Mutations in a nanobody designed against a Hyphomicrobiales cupin protein

The target is the (S)-ureidoglycine aminohydrolase cupin domain-containing protein from Hyphomicrobiales.

Target sequence: MTGIVRIDTSPLDRVADPIDPAKVLAGAPVTGTRPATEDDARGFYTGVWESAPGTWSVDYAEDELCVILVGRLRLTSEAGHAEEFSAGQSFVIPRGFRGTWETIEPVRKIYAILTA

Starting nanobody, numbered sequentially along the chain: QVQLQESGGGLVQPGGSLRLSCAASGLTRLNRVEGWFRQAPGKEREFVAMISWSGVKTDYADSVKGRFTISRDNGKNTVYLQMDSLKPEDTAVYYCAAGYFYFQGGRLQYAYDSWGQGTQVTVSS

Folding the sequences together gives this model.
């Protein structure tokens, strides 16, 4: 199927997917996802993601563009360099990034992920 | 409510074939996957095969790769497991499962939260 894919940025109906307990550092974070693009063959995925507060370790195997619509988060690298982002800000997490993600205030973001 | 109904199990001789079907209803997730798992007597349930909603992404346990084929017919909301070259060690109750994928910490993850009642496959001479 080809065509323009609209991304529905409205709040998710369900935000209840747990983080692997072995990776959780604080809180009881849960997430939710509404996919828009699911191109398994090309490794390209877009959609909307939400997260409740909490902190967990991350180890990125893919590049991810994040466009923050609501909330506040902090990314901290293994070296201890921390950056905070909030609504209206955007960033790219490059593959190979290792560190922590902290959702400080409930987050909603648009994502674009390249796995190839 | 998601409901999954397996069919097609039975008794077959070694080297034979069976085709399992899983009819699904109530699937409402946009990020859907379906799969097959099996549990032999005295063993833990183990992964057999999975397929994404688009049908493009499939994966298999090493023990069945090359012998089993998962497929789907979205017009019938049905997932199939074609099992060829069956061996006695394939004897198990086979479960259809439905779930979702998500990205967490930069990794693609799968979770299966709905299960069928199971169908017995017995491979015996």
């Amino acid at each position: 199927m080809t065509g323009i894919v609209r991304i529905d940025t409205s709040p998710l109906d369900r935000v209840a997917d747990p983080i692997d307990p072995a990776k959780v550092l604080a809180g009881a974070p849960v997430t939710g996802t509404r996919p828009a693009t699911e191109d398994d063959a090309r490794g390209f995925y877009t959609g909307v993601w939400e997260s409740a507060p909490g902190t967990w370790s991350v180890d990125y195997a893919e590049d991810e563009l994040c466009v923050i619509l609501v909330g506040r988060l902090r990314l901290t690298s293994e070296a201890g360099h921390a950056e905070e982002f909030s609504a209206g800000q955007s960033f790219v997490i490059p593959r190979g990034f290792r560190g922590t993600w902290e959702t400080i205030e409930p987050v909603r973001k648009i994502y674009a992920i390249l796995t190839a | 409510q998601v409901q999954l109904q397996e069919s097609g199990g039975g008794l077959v001789q070694p080297g034979g074939s069976l085709r399992l079907s899983c009819a699904a209803s109530g699937l409402t997730r946009l990020n859907r996957v379906e799969g097959w798992f099996r549990q032999a007597p005295g063993k833990e349930r183990e992964f057999v095969a999975m397929i994404s909603w688009s049908g493009v992404k499939t994966d298999y346990a090493d023990s069945v790769k090359g012998r089993f084929t998962i497929s789907r017919d979205n017009g019938k909301n049905t997932v199939y497991l074609q099992m060829d070259s069956l061996k006695p060690e394939d004897t198990a109750v086979y479960y259809c499962a439905a779930g979702y994928f998500y990205f967490q910490g930069g990794r693609l993850q799968y979770a299966y939260d709905s299960w069928g009642q199971g169908t017995q496959v017995t491979v015996s001479s």

All structures and effects described here are computed predictions, and none has been measured in a laboratory.

The first mutant carries F to I at position 101 and G to P at position 106, both in CDR3. The starting nanobody has no reliable placement on the target, so the original contacts are unknown. Predicted binding is weaker, and the parent sequence stays. The mutant cannot be placed either, leaving no contacts to explain the result.

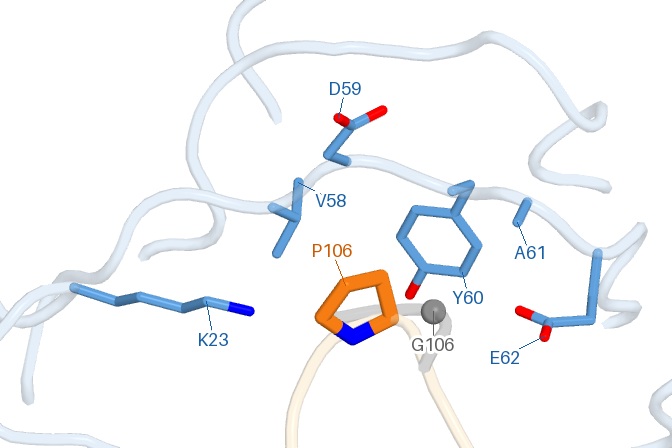
G to P at position 106 near target D59 and E62, with the old residue gray, the new one orange and target residues blue. In every panel, a dashed line is a polar contact in that particular model; some don't hold up in repeat predictions, and the text doesn't count them.

The second mutant combines R to Y at position 107 with L to R at position 108, CDR3 sites whose contacts are likewise unknown. The modelled interface improves, and this becomes the parent sequence. Y107 rests against target K23, while R108 lies against target Y45 and hydrogen-bonds to it. Either mutation could help anchor the loop.

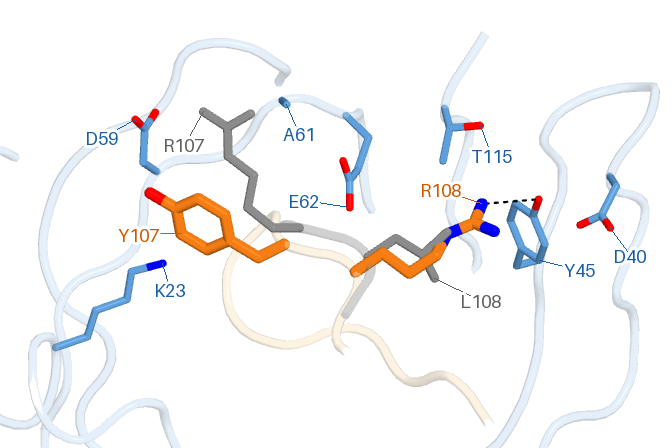
R to Y at position 107 and L to R at position 108, with target K23 and Y45.

Next, Y to G at position 107 removes the ring that touches target K23. Predicted binding is much stronger, and the glycine is carried forward. Its backbone hydrogen-bonds to target E62. Nearby, the backbone of binder F103 bonds to target W49, and binder Q104 reaches target T31 and the D17 backbone. Glycine probably lets the whole loop settle more closely.

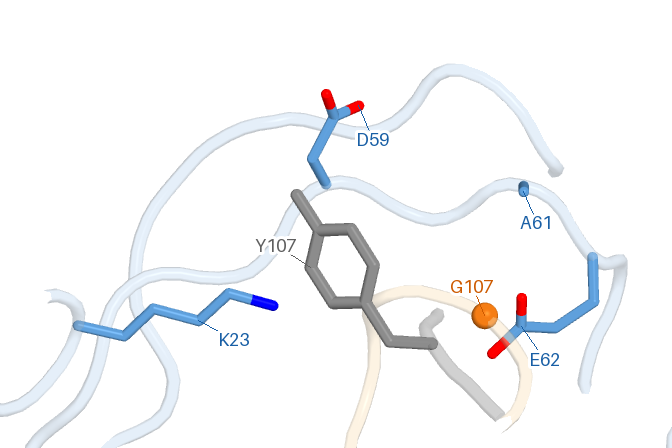
Y to G at position 107, with target K23 and E62.

F to Y at position 101 is paired with G to T at position 105. F101 lies against target E38 and Y45, and G105 shares a backbone hydrogen bond with target D59. The pair is computed to be strongly unfavorable and is dropped. Y101 adds a hydrogen bond to E38 and T105 meets target K23, but binder L30 leaves target P35 and binder Q104 loses its backbone bond to target W56. The branched threonine may distort the loop, although its effect is not isolated.

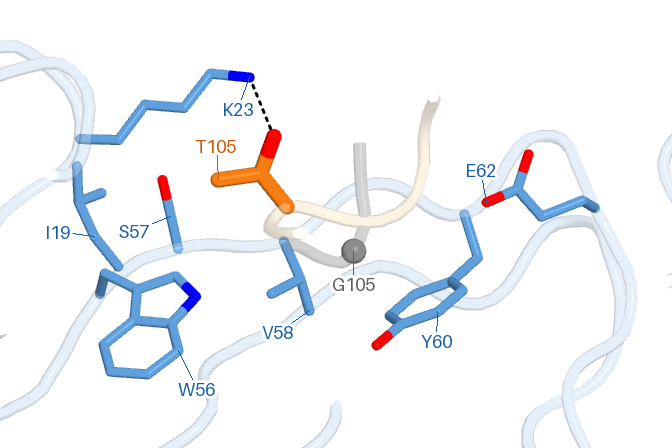
G to T at position 105, with target K23, W56 and V58.

In CDR2, S to F at position 52, S to Q at position 54 and K to I at position 57 alter residues touching target D40, both serines through hydrogen bonds. The set is predicted to strengthen binding and enters the parent sequence. All three new side chains contact D40, and Q54 hydrogen-bonds to the target backbone at E38 and D40. Longer reach and broader packing may outweigh the loss of binder R108's salt bridge to D40 and binder Q104's contact with target T31.

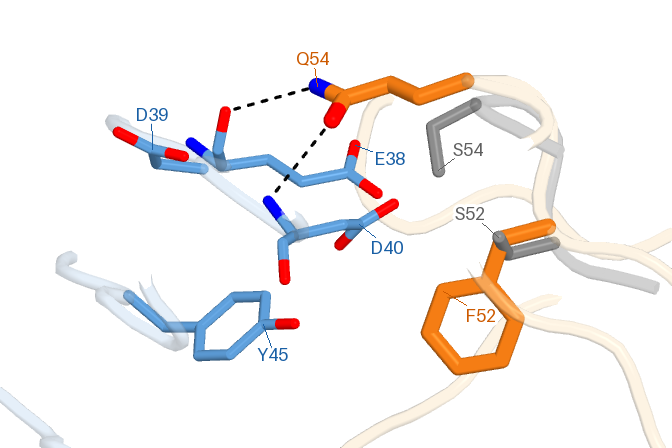
S to Q at position 54 and S to F at position 52, with target E38 and D40.

F to Y at position 52 and G to P at position 105 change the residues that meet target D40 and D59, respectively. The modelled interface deteriorates sharply, and neither is kept. No dependable pose remains. Proline restricts the backbone and lacks an amide hydrogen, which could disrupt the pairing with D59, though the tyrosine may contribute.

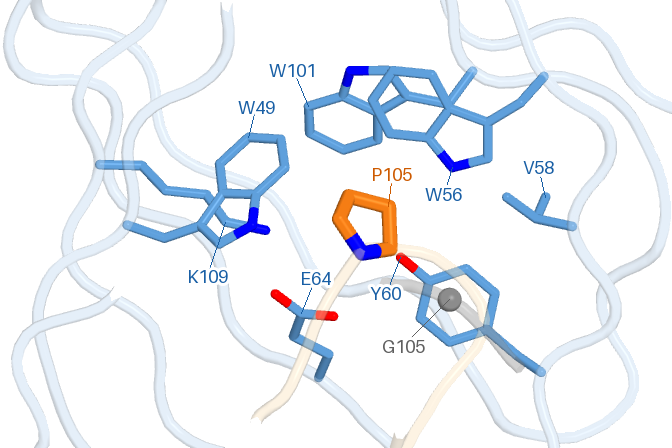
G to P at position 105, with target W49, W56 and Y60.

G to I at position 105 alone replaces the backbone partner of target D59. Predicted binding is much weaker, so glycine stays. The nanobody can no longer be placed with confidence, suggesting that this site needs glycine's small size or its unusual backbone angles.

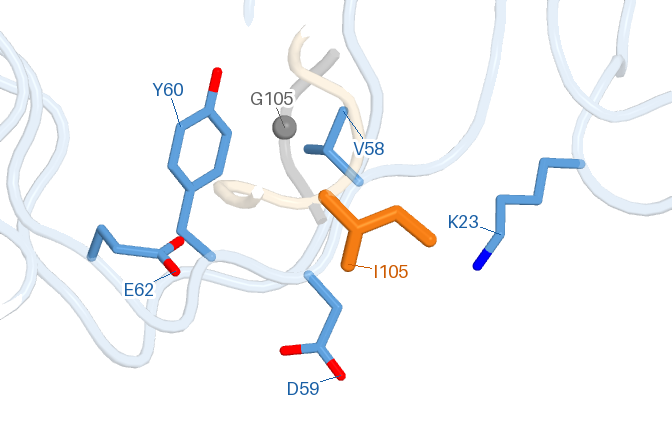
G to I at position 105, with target V58, D59 and Y60.

Another mutant has Y to K at position 100 and F to L at position 101. Y100 hydrogen-bonds to target R14 and D17, while F101 covers target E38 and Y45. The combination is computed to be highly unfavorable and is discarded. Its placement is uncertain, but removing adjacent rings plausibly costs packing, and lysine may be repelled by R14.

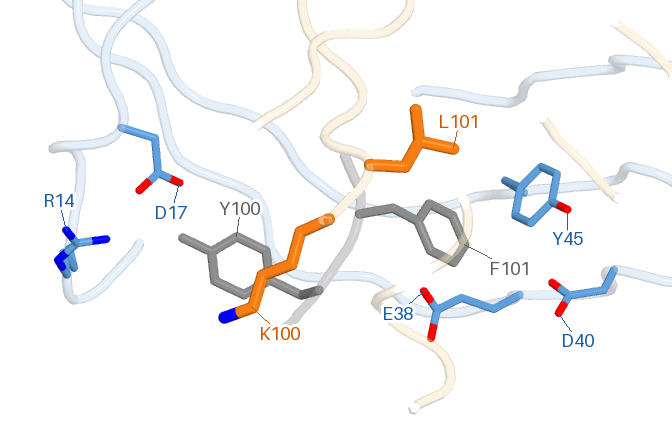
Y to K at position 100 and F to L at position 101, with target R14, D17, E38 and Y45.

G to L at position 105 comes with G to D at position 106. G105 bonds to target D59, and G106 only grazes target D59 and E62. These mutations are predicted to weaken binding greatly, leaving the parent sequence unchanged. No reliable complex emerges. Leucine may crowd the loop, and aspartate would bring negative charge toward acidic target residues.

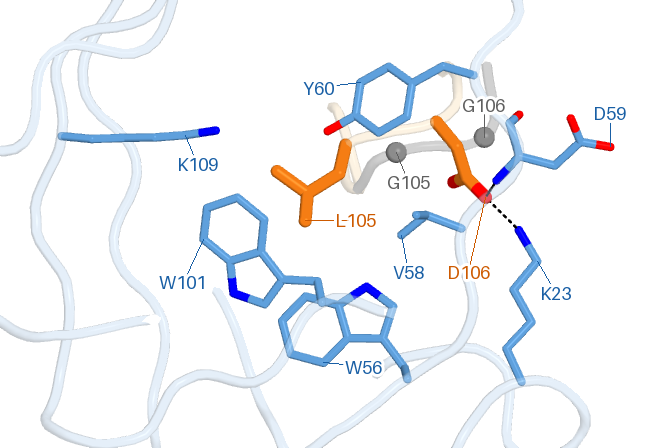
G to L at position 105 and G to D at position 106, with target K23, W56 and D59.

F to T at position 101 exchanges only the ring lying on target E38 and Y45. The modelled interface deteriorates severely, and phenylalanine is retained. The mutant has no trustworthy pose, probably because a small polar side chain cannot cover the same surface.

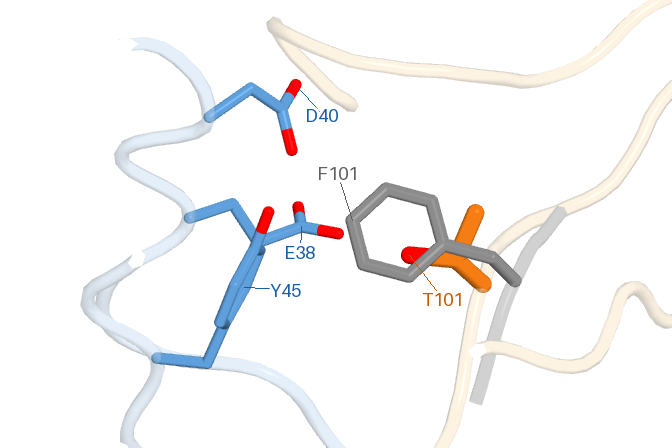
F to T at position 101, with target E38, D40 and Y45.

R to Q at position 108 replaces a side chain that rests on target Y45 and hydrogen-bonds to it and to target T115. Predicted binding is weaker, and arginine stays. Q108 scarcely reaches Y45, and a new hydrogen bond from binder W53 to target E38 does not compensate. Arginine's length and flat, hydrogen-bond-donating tip appear to suit this site.

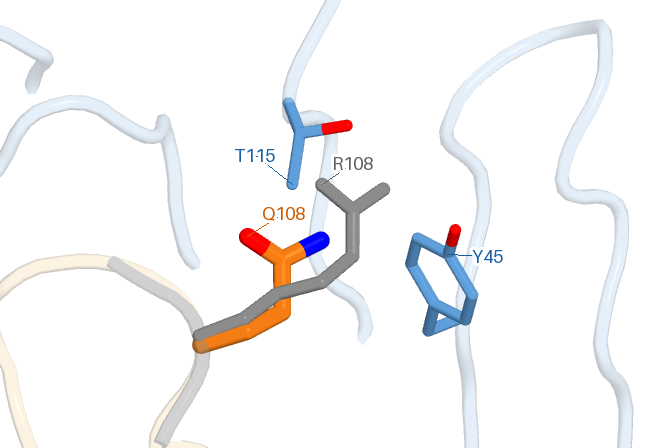
R to Q at position 108, with target Y45 and T115.

F to L at position 52 accompanies G to Y at position 106. F52 sits against target D40, while G106 lightly brushes target D59 and E62. The pair is computed to be favorable and joins the parent sequence. L52 keeps the D40 contact, and Y106 nestles among target I19, D20, K23 and W56, hydrogen-bonding to the D20 backbone. Binder G107 loses its bond to target E62. The added aromatic packing is a plausible source of the gain, but neither mutation is tested alone.

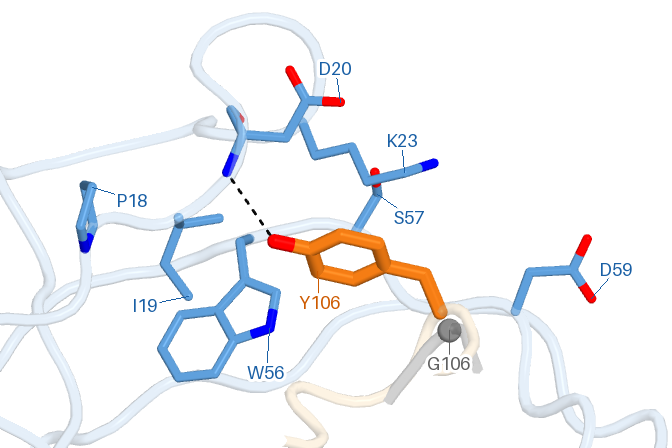
G to Y at position 106, with target I19, D20, K23 and W56.

F to L at position 103 alters a residue surrounded by target Y45, E62, I113 and T115, with its backbone bonded to target W49. Predicted binding is far weaker, and the mutation is dropped. L103 contacts only I113, and binder Q104 loses its bond to the target D17 backbone. Hydrophobicity alone seems insufficient where a broad ring fills the site.

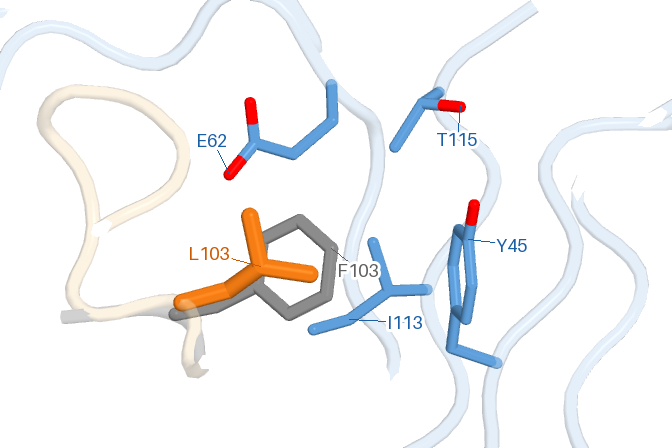
F to L at position 103, with target Y45, E62, I113 and T115.

A triple mutant carries F to I at position 101, G to F at position 105 and R to N at position 108. F101 touches target E38 and Y45, G105 bonds to target D59, and R108 bonds to Y45. The set is computed to be very unfavorable and is not adopted. Without a reliable pose the cause cannot be apportioned, though each position has proved sensitive to a single mutation.

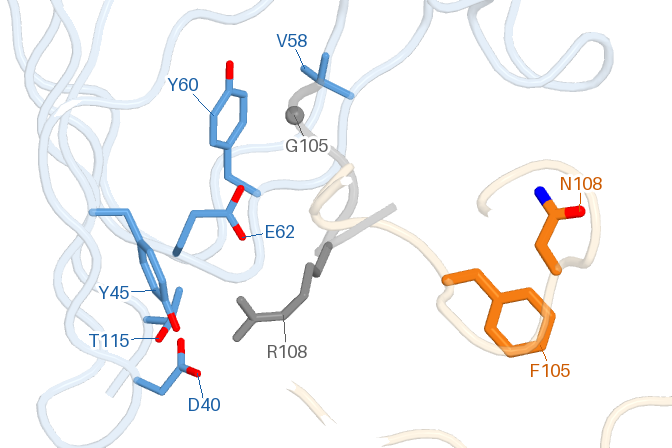
G to F at position 105 and R to N at position 108, overlaid on the parent pose with target Y45, Y60 and E62.

F to V at position 101 is combined with Q to H at position 104. F101 contacts target E38 and Y45, while Q104 touches target I19 and hydrogen-bonds to target D17, P18, T31 and W56. The modelled interface deteriorates greatly, and the parent sequence stands. V101 hardly meets E38, and H104 only skims target W49 and W56. Binder N31 and Q54 also lose contacts, although binder R32 gains salt bridges to target E38 and D40. Charge pairing apparently cannot make up for a poorly seated CDR3.

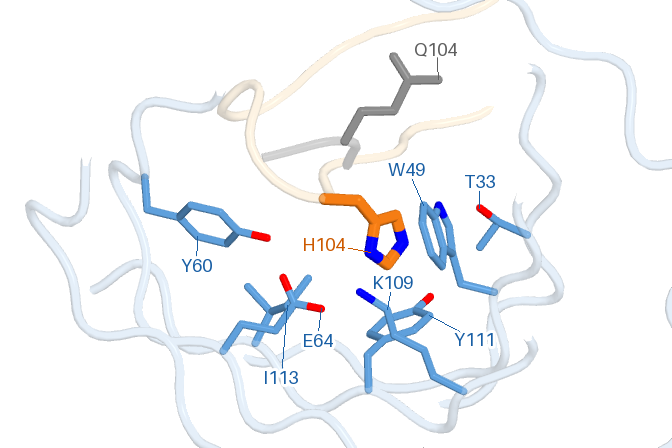
Q to H at position 104, with target T33, W49 and Y111.

The next mutant has N to R at position 31, Q to R at position 54 and Y to K at position 106. N31, in CDR1, contacts target P35 and E38, Q54 engages target E38 and D40, and Y106 lies by target K23 and W56. Predicted binding is much weaker, and none is kept. The pose becomes uncertain, suggesting that positive charge is no substitute for fit, even near acidic residues. K106 may also repel K23.

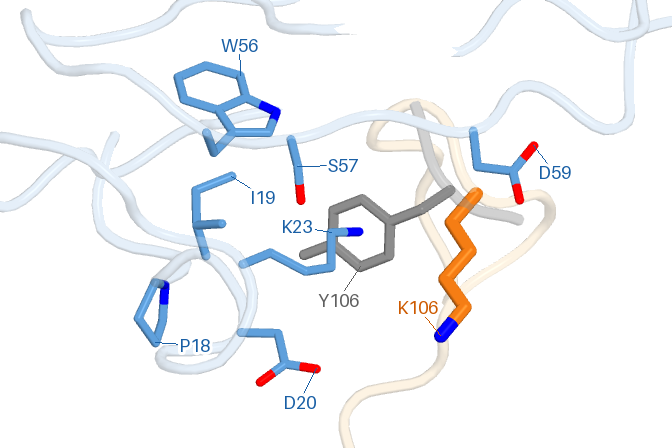
Y to K at position 106, with target D20, K23 and W56.

V to F at position 56, F to Y at position 101 and Q to I at position 104 are made together. V56 touches target D40, F101 touches target E38 and Y45, and Q104's partners include target D17, P18 and T31. The set is predicted to weaken binding and is left out. F56 extends to target A41 and Y101 bonds to E38, while I104 lies against target I19, T31 and W49 and keeps the backbone bond to target W56. Losing glutamine's side-chain hydrogen bonds, along with backbone bonds from binder N31 and F103, may outweigh these gains.

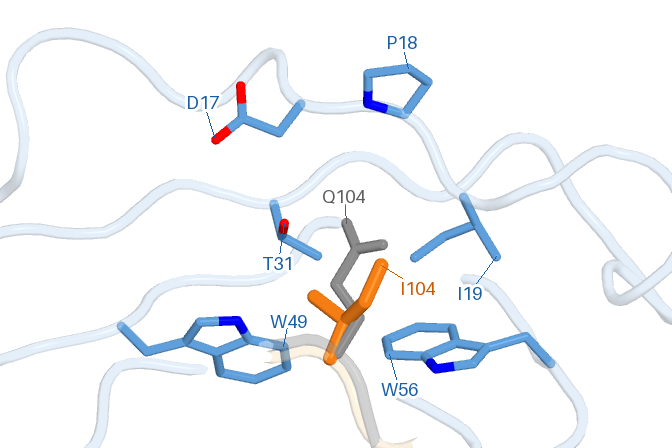
Q to I at position 104, with target I19, T31 and W49.

L to I at position 52 and R to M at position 108 change residues that meet target D40 and Y45, respectively. The pair is computed to be strongly unfavorable and is rejected. The nanobody shifts: I52 just grazes target T115, M108 contacts target E62 and T115, and binder L30 and N31 move from target P35 to D40. Methionine cannot reproduce arginine's hydrogen bond to Y45, which may release the pose, although branching at position 52 could also matter.

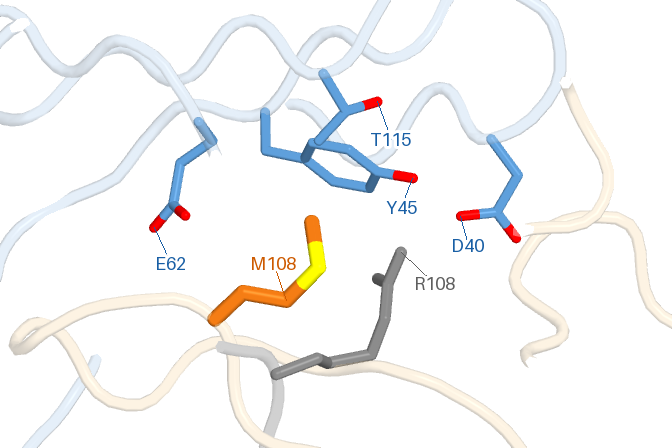
R to M at position 108, with target Y45, E62 and T115.

The best design overall is the twelfth mutant, which differs from the start by L52, Q54, I57, Y106, G107 and R108. Its predicted binding is much stronger than that of the starting nanobody, and its interface is modelled with confidence.

Final sequence: QVQLQESGGGLVQPGGSLRLSCAASGLTRLNRVEGWFRQAPGKEREFVAMILWQGVITDYADSVKGRFTISRDNGKNTVYLQMDSLKPEDTAVYYCAAGYFYFQGYGRQYAYDSWGQGTQVTVSS

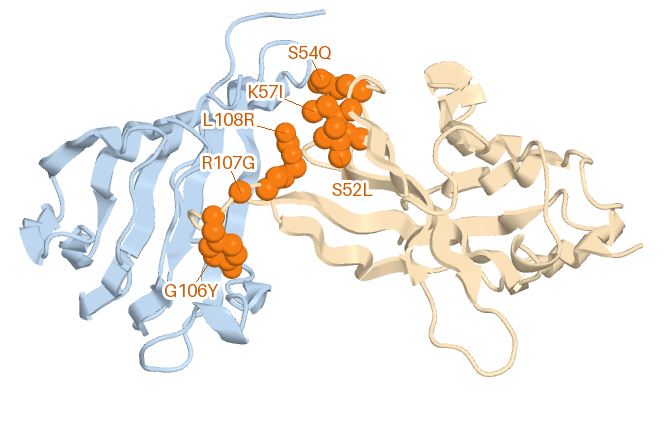
The whole final complex, with the target pale blue, the binder pale orange and side chains that differ from the start as orange spheres.

Against this target, the predictions favor an interface carried by a CDR3 that mixes aromatic residues with glycines. Single mutations support phenylalanine at 101, against target E38 and Y45, and at 103, among target Y45, E62, I113 and T115. They also support glycine at 105 and 107, and arginine at 108 to reach target Y45. Combined mutations suggest, less directly, tyrosine at 100 for target R14 and D17, a hydrogen-bonding glutamine at 104, and tyrosine at 106 for the target patch from I19 to K23 and W56.

Around that core, the predictions favor hydrophobic CDR2 residues at 52, 56 and 57 beside target D40 and glutamine at 54 to reach the target backbone, with binder L30 and N31 resting on target P35. They disfavor adding a side chain at 105, replacing the rings at 101 or 103 with smaller groups, shortening the side chain at 108, and trading well-fitted contacts for positive charge.